Q: The residue that stands out in this site is an arginine on a helix of the target, a PAS domain S-box protein from Bacteria. The binder is a 65-residue minibinder made of three helices. Here are the two chains.
Target: MAEPALVFAEPSGVVRIWNSGAESLFGHPAAEAIGQTLDLIVPPDYRERHWAGYRAAMAASDGNIDHASFNIPALHRDGTVMRVEVRLLVLHDSRNRVAGAMAVFSADEETAPSLPRL
Starting binder: SKKLEKFIKKVKKRVKKIAKGEKDPDIRKSFLVNALYHATYFGGDNMSDEELDKFLKMIYKRVKQ

Folding the sequences together gives this model.
């Protein structure tokens, strides 16, 4: 079975965890991804909205709970845009401050409906 | 941008309205976070109010399972 892709980013969006599943799914070795921002996996046309939504979600979070997954477009190292299933978990530290976002990804062949317009 | 900031506030208000009867705080928290992230990511600021409500209600349904 393919290992799920796990990506952790600081509240700023800087990648700090990038497992072997993420290497396989997105094509970036961990050494290249760690220290980069999430722009690494966000298609260019989505980046402004991604950051607005990401920052708003980080600011509004009041707990470390999420079990829902959604289909989103993502950028592979080779420049192609692919569809992935993502479960976003906003993590909090022991003082209940936002520590960052853990994202669990899998390649999606059609498990969840896409929500794009256009 | 100012448009996206106004949109973020709009999402918060509409999430609160949609989840008015929701008694599970974990579902309310998950719905807000996912609505802010995904509705913005997918260009909800360019949706009609009807389209946005439909999208947010779908997010809510998914969060509730």
């Amino acid at each position: 079975m393919a290992e799920p892709a796990l990506v952790f980013a600081e509240p700023s969006g800087v990648v700090r965890i990038w497992n072997s599943g993420a290497e396989s799914l997105f094509g970036h070795p961990a050494a290249e991804a760690i220290g980069q921002t999430l722009d690494l996996i966000v298609p260019p046309d989505y980046r402004e909205r991604h950051w607005a939504g990401y920052r708003a979600a980080m600011a509004a979070s009041d707990g470390n709970i999420d079990h829902a997954s959604f289909n989103i477009p993502a950028l592979h190292r080779d420049g192609t845009v692919m569809r992935v299933e993502v479960r976003l978990l906003v993590l909090h530290d022991s003082r209940n401050r936002v520590a960052g976002a853990m994202a669990v990804f899998s390649a999606d062949e059609e498990t969840a409906p896409s929500l794009p317009r256009l | 941008s100012k448009k996206l900031e106004k949109f973020i506030k709009k999402v918060k208000k509409r999430v609160k309205k949609i989840a008015k009867g929701e008694k599970d705080p974990d579902i309310r928290k998950s719905f807000l976070v996912n609505a802010l992230y995904h509705a913005t990511y997918f260009g909800g600021d360019n949706m009609s109010d009807e389209e946005l409500d439909k999208f947010l209600k779908m997010i809510y349904k998914r969060v509730k399972q």
How does the starting design meet that arginine?

A: The arginine is R49. Binder residue D45, in the loop after helix 2, forms a salt bridge with it, and L4 and T40 lie against it. Next door, target H50 takes a hydrogen bond with binder Y37. Helix 2 carries most of the interface, running from these target helices to the strand residues F70, I72 and L88, while helix 3 reaches F70 and L115. All of this is computed: no structure or ranking discussed here comes from a binding measurement.

Q: The first candidate changes helix 2 at four places: S to K at position 30, N to F at position 34, H to I at position 38 and F to A at position 42. How does it fare?

A: It is predicted to be beneficial, and all four mutations carry forward. K30 now rests on target I65, which S30 hardly reached. F34 trades N34's contact with F70 for I65, A68 and L88, and I38 keeps H38's contact with F70 while adding L88. A42 holds only L115, where F42 also met I72, P73 and P116. Binder R62 loses its contacts with S69 and F70. The likely gain is more nonpolar surface against nonpolar target residues, though the four mutations cannot be credited separately.

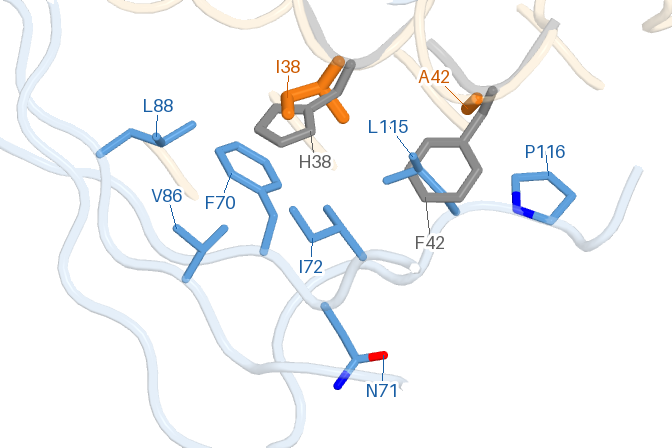
Close-up of H38I and F42A, with old side chains in gray, new ones in orange and target residues, including F70, L88 and L115, in blue. Here and below, any dashes link polar atoms that lie close in one sampled model; the description keeps to bonds found in a majority of the models.

Q: Next, I to V at position 38, in the middle of helix 2. Does the predicted ranking move?

A: Hardly: the mutation is predicted to be neutral, and the best design so far stays in place. V38 still touches F70 but no longer L88, and K30 gains a salt bridge with D66. Both side chains are nonpolar and close in size, which probably explains the small effect.

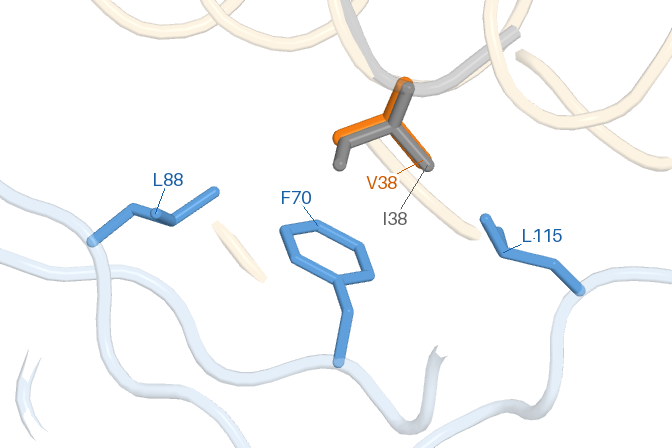
Close-up of I38V beside target residues F70, L88 and L115.

Q: What about Y to V at position 37, also on helix 2?

A: This candidate ranks lower and is set aside. Y37 hydrogen-bonds to H50 and touches H50, G53, Y54, A57 and L88; V37 keeps only L88. R62 regains its contacts with S69 and F70, but that does not restore the ranking. Valine is smaller and has no polar group, so it presumably cannot replace what the tyrosine offers H50 and its neighbors.

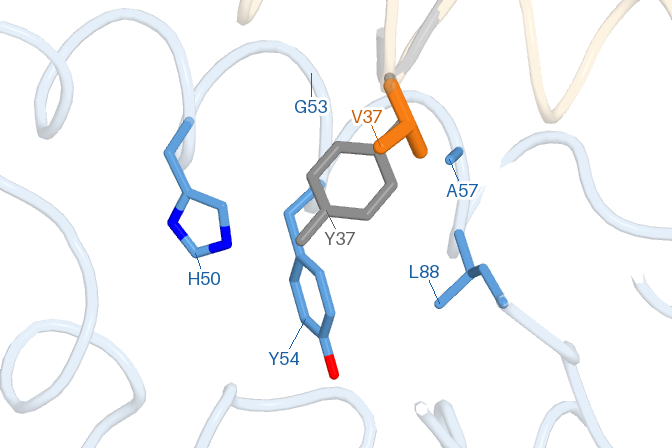
Close-up of Y37V with target residues H50, G53, Y54, A57 and L88.

Q: And T to G at position 40, one helical turn further along?

A: Strongly deleterious, according to the prediction, so T40 stays. In the best design so far it sits against R49, A52 and G53. The variant has no reliable modelled pose, so its contacts cannot be compared. Glycine has no side chain to fill that space, which is a plausible reason for the drop.

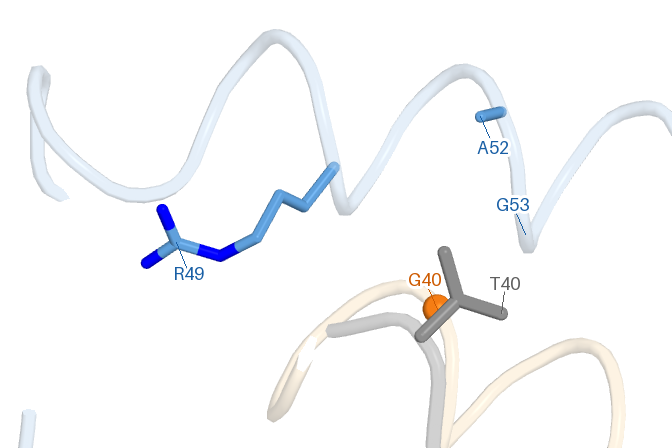
Close-up of T40G with target residues R49, A52 and G53.

Q: Suppose the same position goes from T to L instead?

A: That mutation also ranks far lower, and T40 is kept. L40 still touches A52 and G53 but loses R49. Elsewhere, V33 loses I65 and L36 loses A57. Leucine is larger than threonine and lacks its hydroxyl, so it may suit this small, partly polar spot poorly.

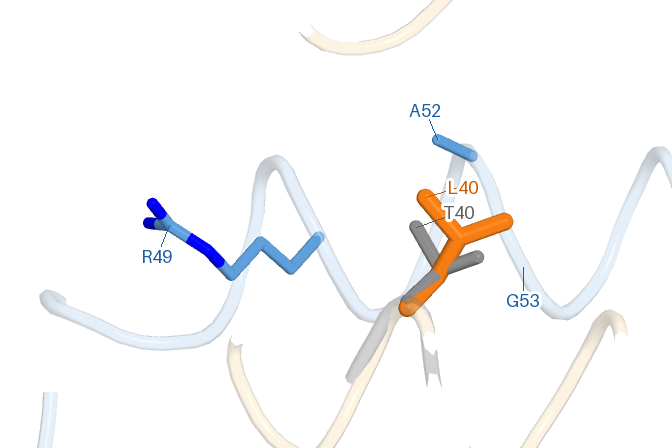
Close-up of T40L with target residues R49, A52 and G53.

Q: The next candidate combines F to L at position 34, T to S at position 40, M to N at position 47 and R to Y at position 62. What is the verdict?

A: It is predicted to be strongly deleterious, and none of the four is adopted. Beforehand, F34 covers I65, A68 and L88, T40 meets R49, A52 and G53, M47 in the loop touches P116, and R62 on helix 3 touches P113. No dependable pose exists for the variant, so the contacts cannot explain the result or say which mutation matters most.

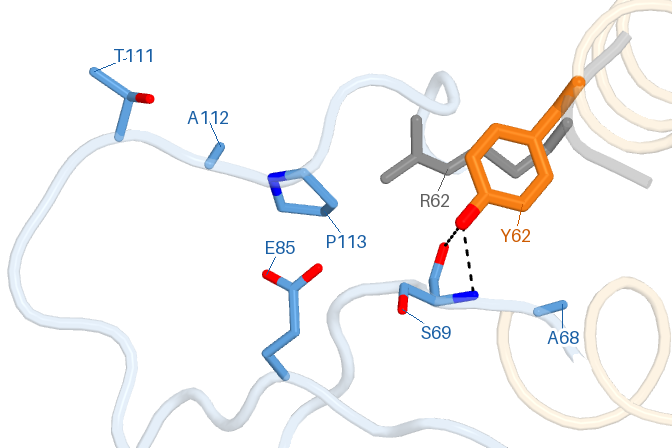
Close-up of R62Y, with S69, E85 and P113 among the target residues drawn.

Q: Now Y to F at position 37 together with G to E at position 43, in the loop after helix 2?

A: The pair ranks lower, so the best design so far is unchanged. F37 keeps H50, Y54 and L88 but loses the hydrogen bond to H50 and the contacts with G53 and A57. E43 does settle against R49, its opposite in charge, yet T40 loses A52. The missing tyrosine hydroxyl is a reasonable suspect, although G43E could also contribute.

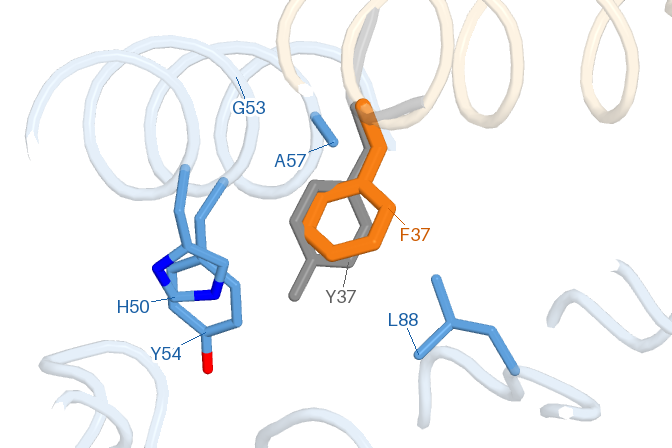
Close-up of Y37F with target residues H50, G53, Y54, A57 and L88.

Q: On helix 3, what does I to V at position 59 do?

A: It is predicted to be deleterious, and I59 remains. Both side chains touch F70, and K30 even gains a salt bridge with D66, so the listed contacts do not account for the lower ranking. Valine's smaller size may leave F70 less well covered.

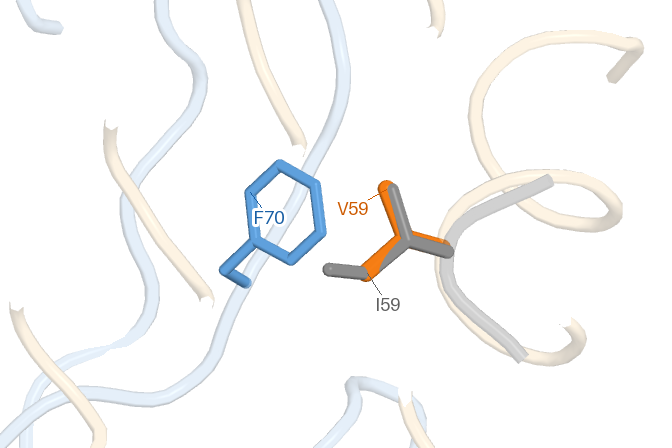
Close-up of I59V beside target residue F70.

Q: Then K to E at position 30, paired with F to M at position 55 on helix 3?

A: This candidate ranks lower and is not carried forward. E30 keeps I65 and gains H67, including a hydrogen bond to its backbone. M55 touches P116, which F55 only grazed, while V33 loses I65. One possible cost is the negative charge E30 brings close to D66, but the two mutations are not separated.

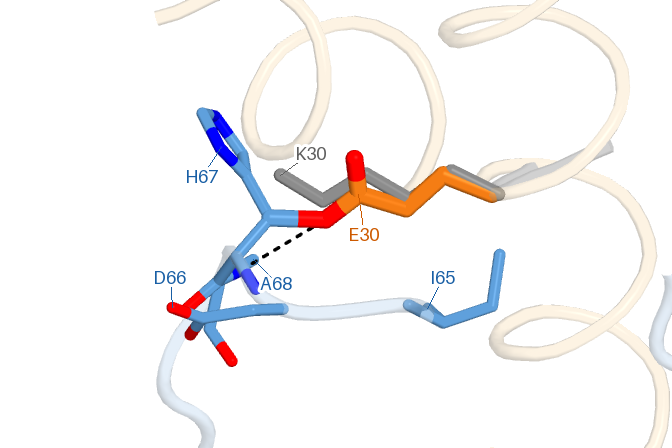
Close-up of K30E with target residues I65, D66, H67 and A68.

Q: What of E to D at position 22, in the loop between helices 1 and 2?

A: It is predicted to be beneficial and joins the best design so far. Neither E22 nor D22 has a steady contact with the target. The charge is the same and the side chain slightly shorter, so nothing at the interface explains the gain.

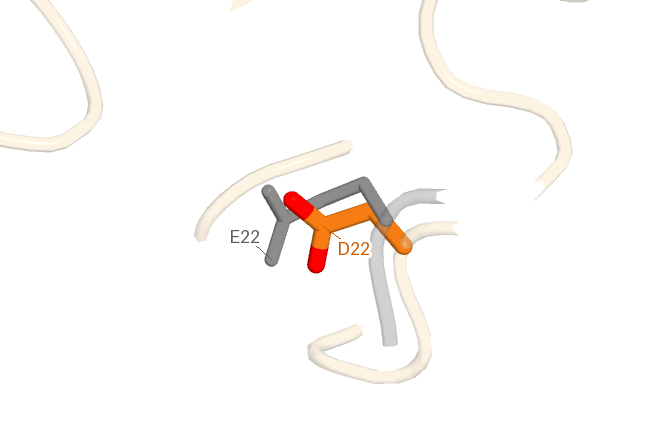
Close-up of E22D, where no target residue is near enough to be drawn.

Q: Building on that, A to L at position 42 and N to D at position 46, in the loop beyond helix 2?

A: The pair ranks higher, and both mutations are kept. L42 rests on P73, whereas A42 touched L115 and P116. D46 forms a salt bridge with R49, which N46 barely met. F55 and M58 pick up L118, while V33 gives up A57 and A60. A second acidic partner for R49 probably helps, but L42's share cannot be told apart.

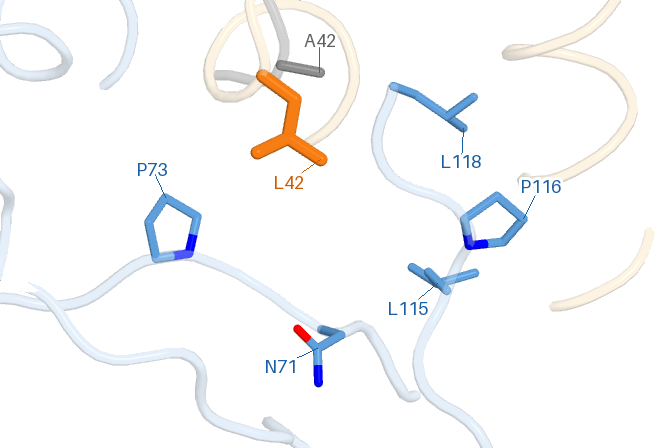
Close-up of A42L, with P73, L115, P116 and L118 among the target residues drawn.

Q: Back on helix 2, K to F at position 30 and F to L at position 34?

A: Together they are predicted to be strongly deleterious, so K30 and F34 stay. K30 in the best design so far pairs with D66 and hydrogen-bonds to the backbone of H67. F30 still touches I65, D66 and H67 but has neither polar link. L34 keeps F70 and L88 and loses I65 and A68. Losing the positive charge beside D66 is a likely part of the problem, with the smaller L34 another.

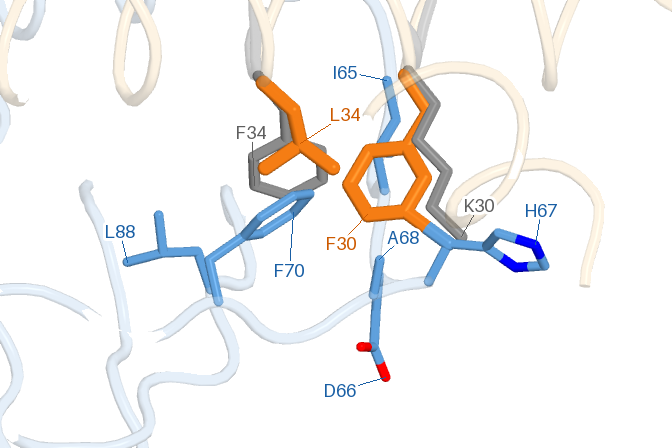
Close-up of K30F and F34L, with I65, D66, A68 and L88 among the target residues drawn.

Q: How about L to V at position 36 with T to R at position 40?

A: This candidate ranks far lower and is dropped. L36 normally covers A56 and A57, and T40 meets R49, A52 and G53; the variant's pose is too uncertain to compare. A large positive side chain facing R49 would be expected to repel it, though L36V may also play a part.

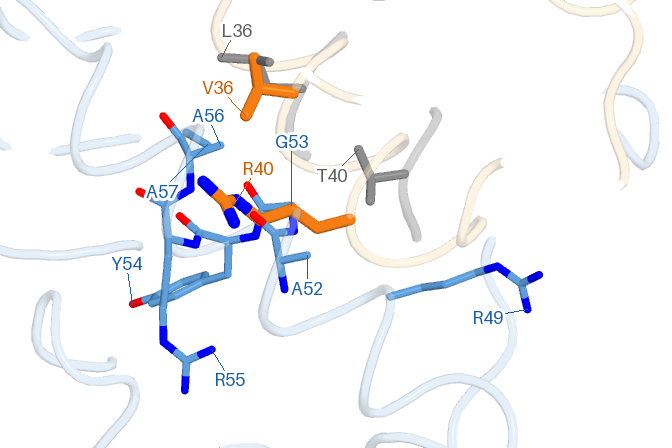
Close-up of L36V and T40R, laid onto the earlier design's pose, with target residues including R49, A52, A56 and A57.

Q: And T to F at position 40, on its own?

A: Strongly deleterious again by prediction, leaving T40 in place. With no trustworthy pose, the fate of the contacts with R49, A52 and G53 is unknown. Phenylalanine's bulk is the simplest explanation.

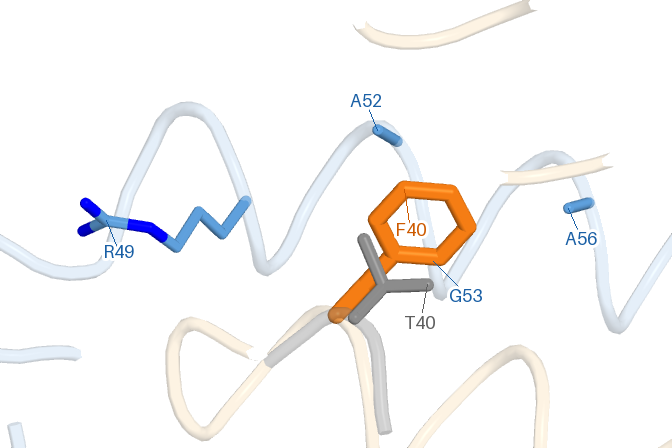
Close-up of T40F with target residues R49, A52, G53 and A56.

Q: Next, Y to H at position 37 and Y to F at position 41, both on helix 2?

A: The double mutation is predicted to be deleterious, and both tyrosines stay. H37 keeps a hydrogen bond to H50 and touches G53, Y54 and A57, but loses L88. Y41's side chain hydrogen-bonds to the backbone of P73; F41 touches P73 without that bond and loses V42, although its own backbone now bonds to R49. D45 and D46 both lose their salt bridges with R49. Phenylalanine's missing hydroxyl may contribute, but neither mutation can be blamed alone.

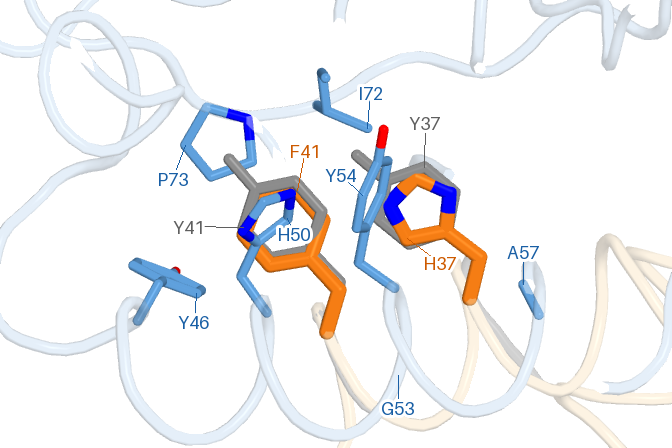
Close-up of Y37H and Y41F, with Y46, H50, Y54 and P73 among the target residues drawn.

Q: What does T to W at position 40 do?

A: It ranks far lower, and the threonine is retained. Once more there is no pose firm enough to show what becomes of R49, A52 and G53. Tryptophan is the largest side chain of all, so crowding is a fair inference.

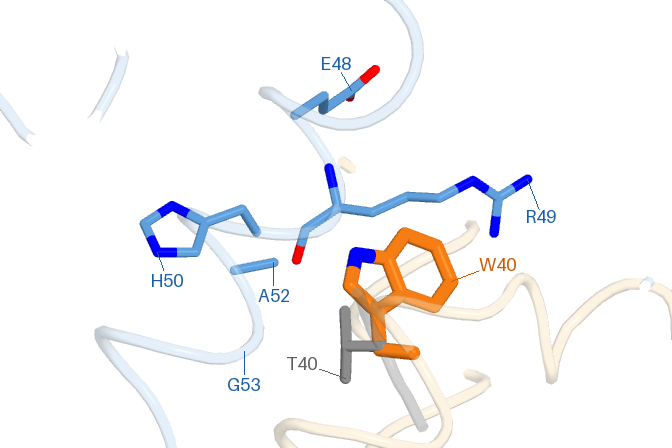
Close-up of T40W with target residues E48, R49, H50, A52 and G53.

Q: And L to R at position 4 on helix 1, with K to M at position 30?

A: Predicted to be strongly deleterious, the pair is rejected. L4 covers E48, R49 and A52, and K30 holds D66 and the backbone of H67. The variant lacks a reliable pose, but uncharged M30 cannot form the salt bridge with D66. R4 might also repel R49, and the two effects cannot be separated.

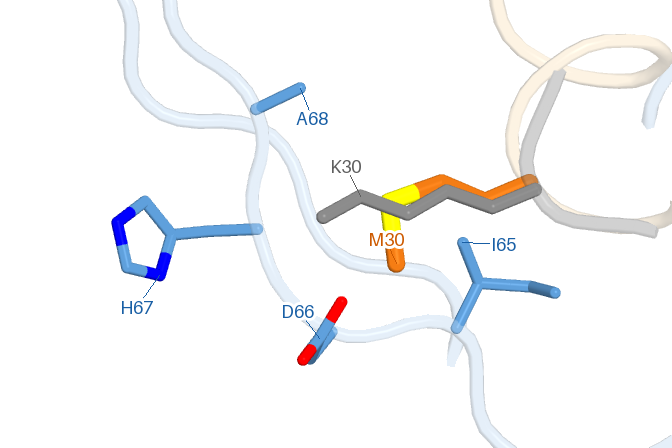
Close-up of K30M, laid onto the earlier design's pose, with target residues I65, D66, H67 and A68.

Q: Which design stands as the overall best, and how does it compare with the start?

A: It is the one carrying E22D, S30K, N34F, H38I, F42L and N46D. It ranks far higher than the starting design, and its interface is modelled with confidence.
Final binder: SKKLEKFIKKVKKRVKKIAKGDKDPDIRKKFLVFALYIATYLGGDDMSDEELDKFLKMIYKRVKQ

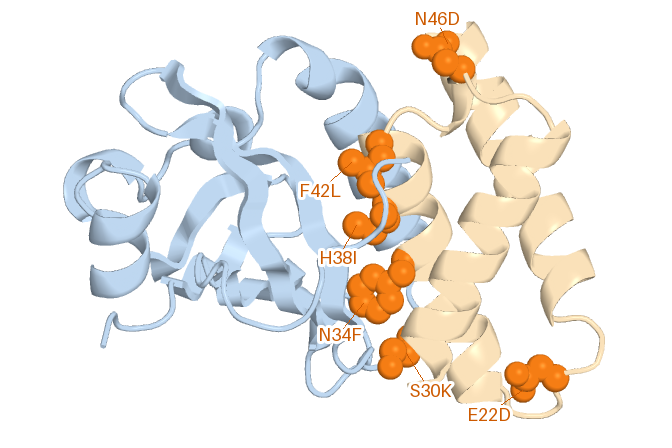
The whole final complex, with the target in pale blue, the binder in pale orange and the side chains that differ from the start as orange spheres.

Q: So what does this target want from a binder?

A: The predictions favor a helix 2 whose side chains change character along its length. At position 40, beside R49, A52 and G53, they favor threonine: glycine, leucine, phenylalanine and tryptophan each rank far lower alone, and serine and arginine do so in combinations. Position 37 favors tyrosine, which both bonds to H50 and covers its neighbors; valine alone ranks lower, as do phenylalanine and histidine alongside other mutations. Tyrosine at 41 looks useful for P73, on less certain evidence.

Toward D66, position 30 favors lysine, since glutamate, phenylalanine and methionine all sit in lower-ranking candidates, though never alone. Position 34 seems to want phenylalanine against I65, A68 and L88, with leucine faring poorly only in combinations. Near F70, position 38 accepts isoleucine or valine, while position 59 prefers isoleucine.

Around R49, acidic residues at 45 and 46 make sense, and leucine at 4 is a sensible nonpolar cover, though none of these was tested alone. What to avoid is bulk or a missing side chain at 40, loss of the tyrosine at 37, and probably added positive charge facing R49 or negative charge facing D66. The gain from D22 is a reminder that a residue can matter to the prediction without touching the target.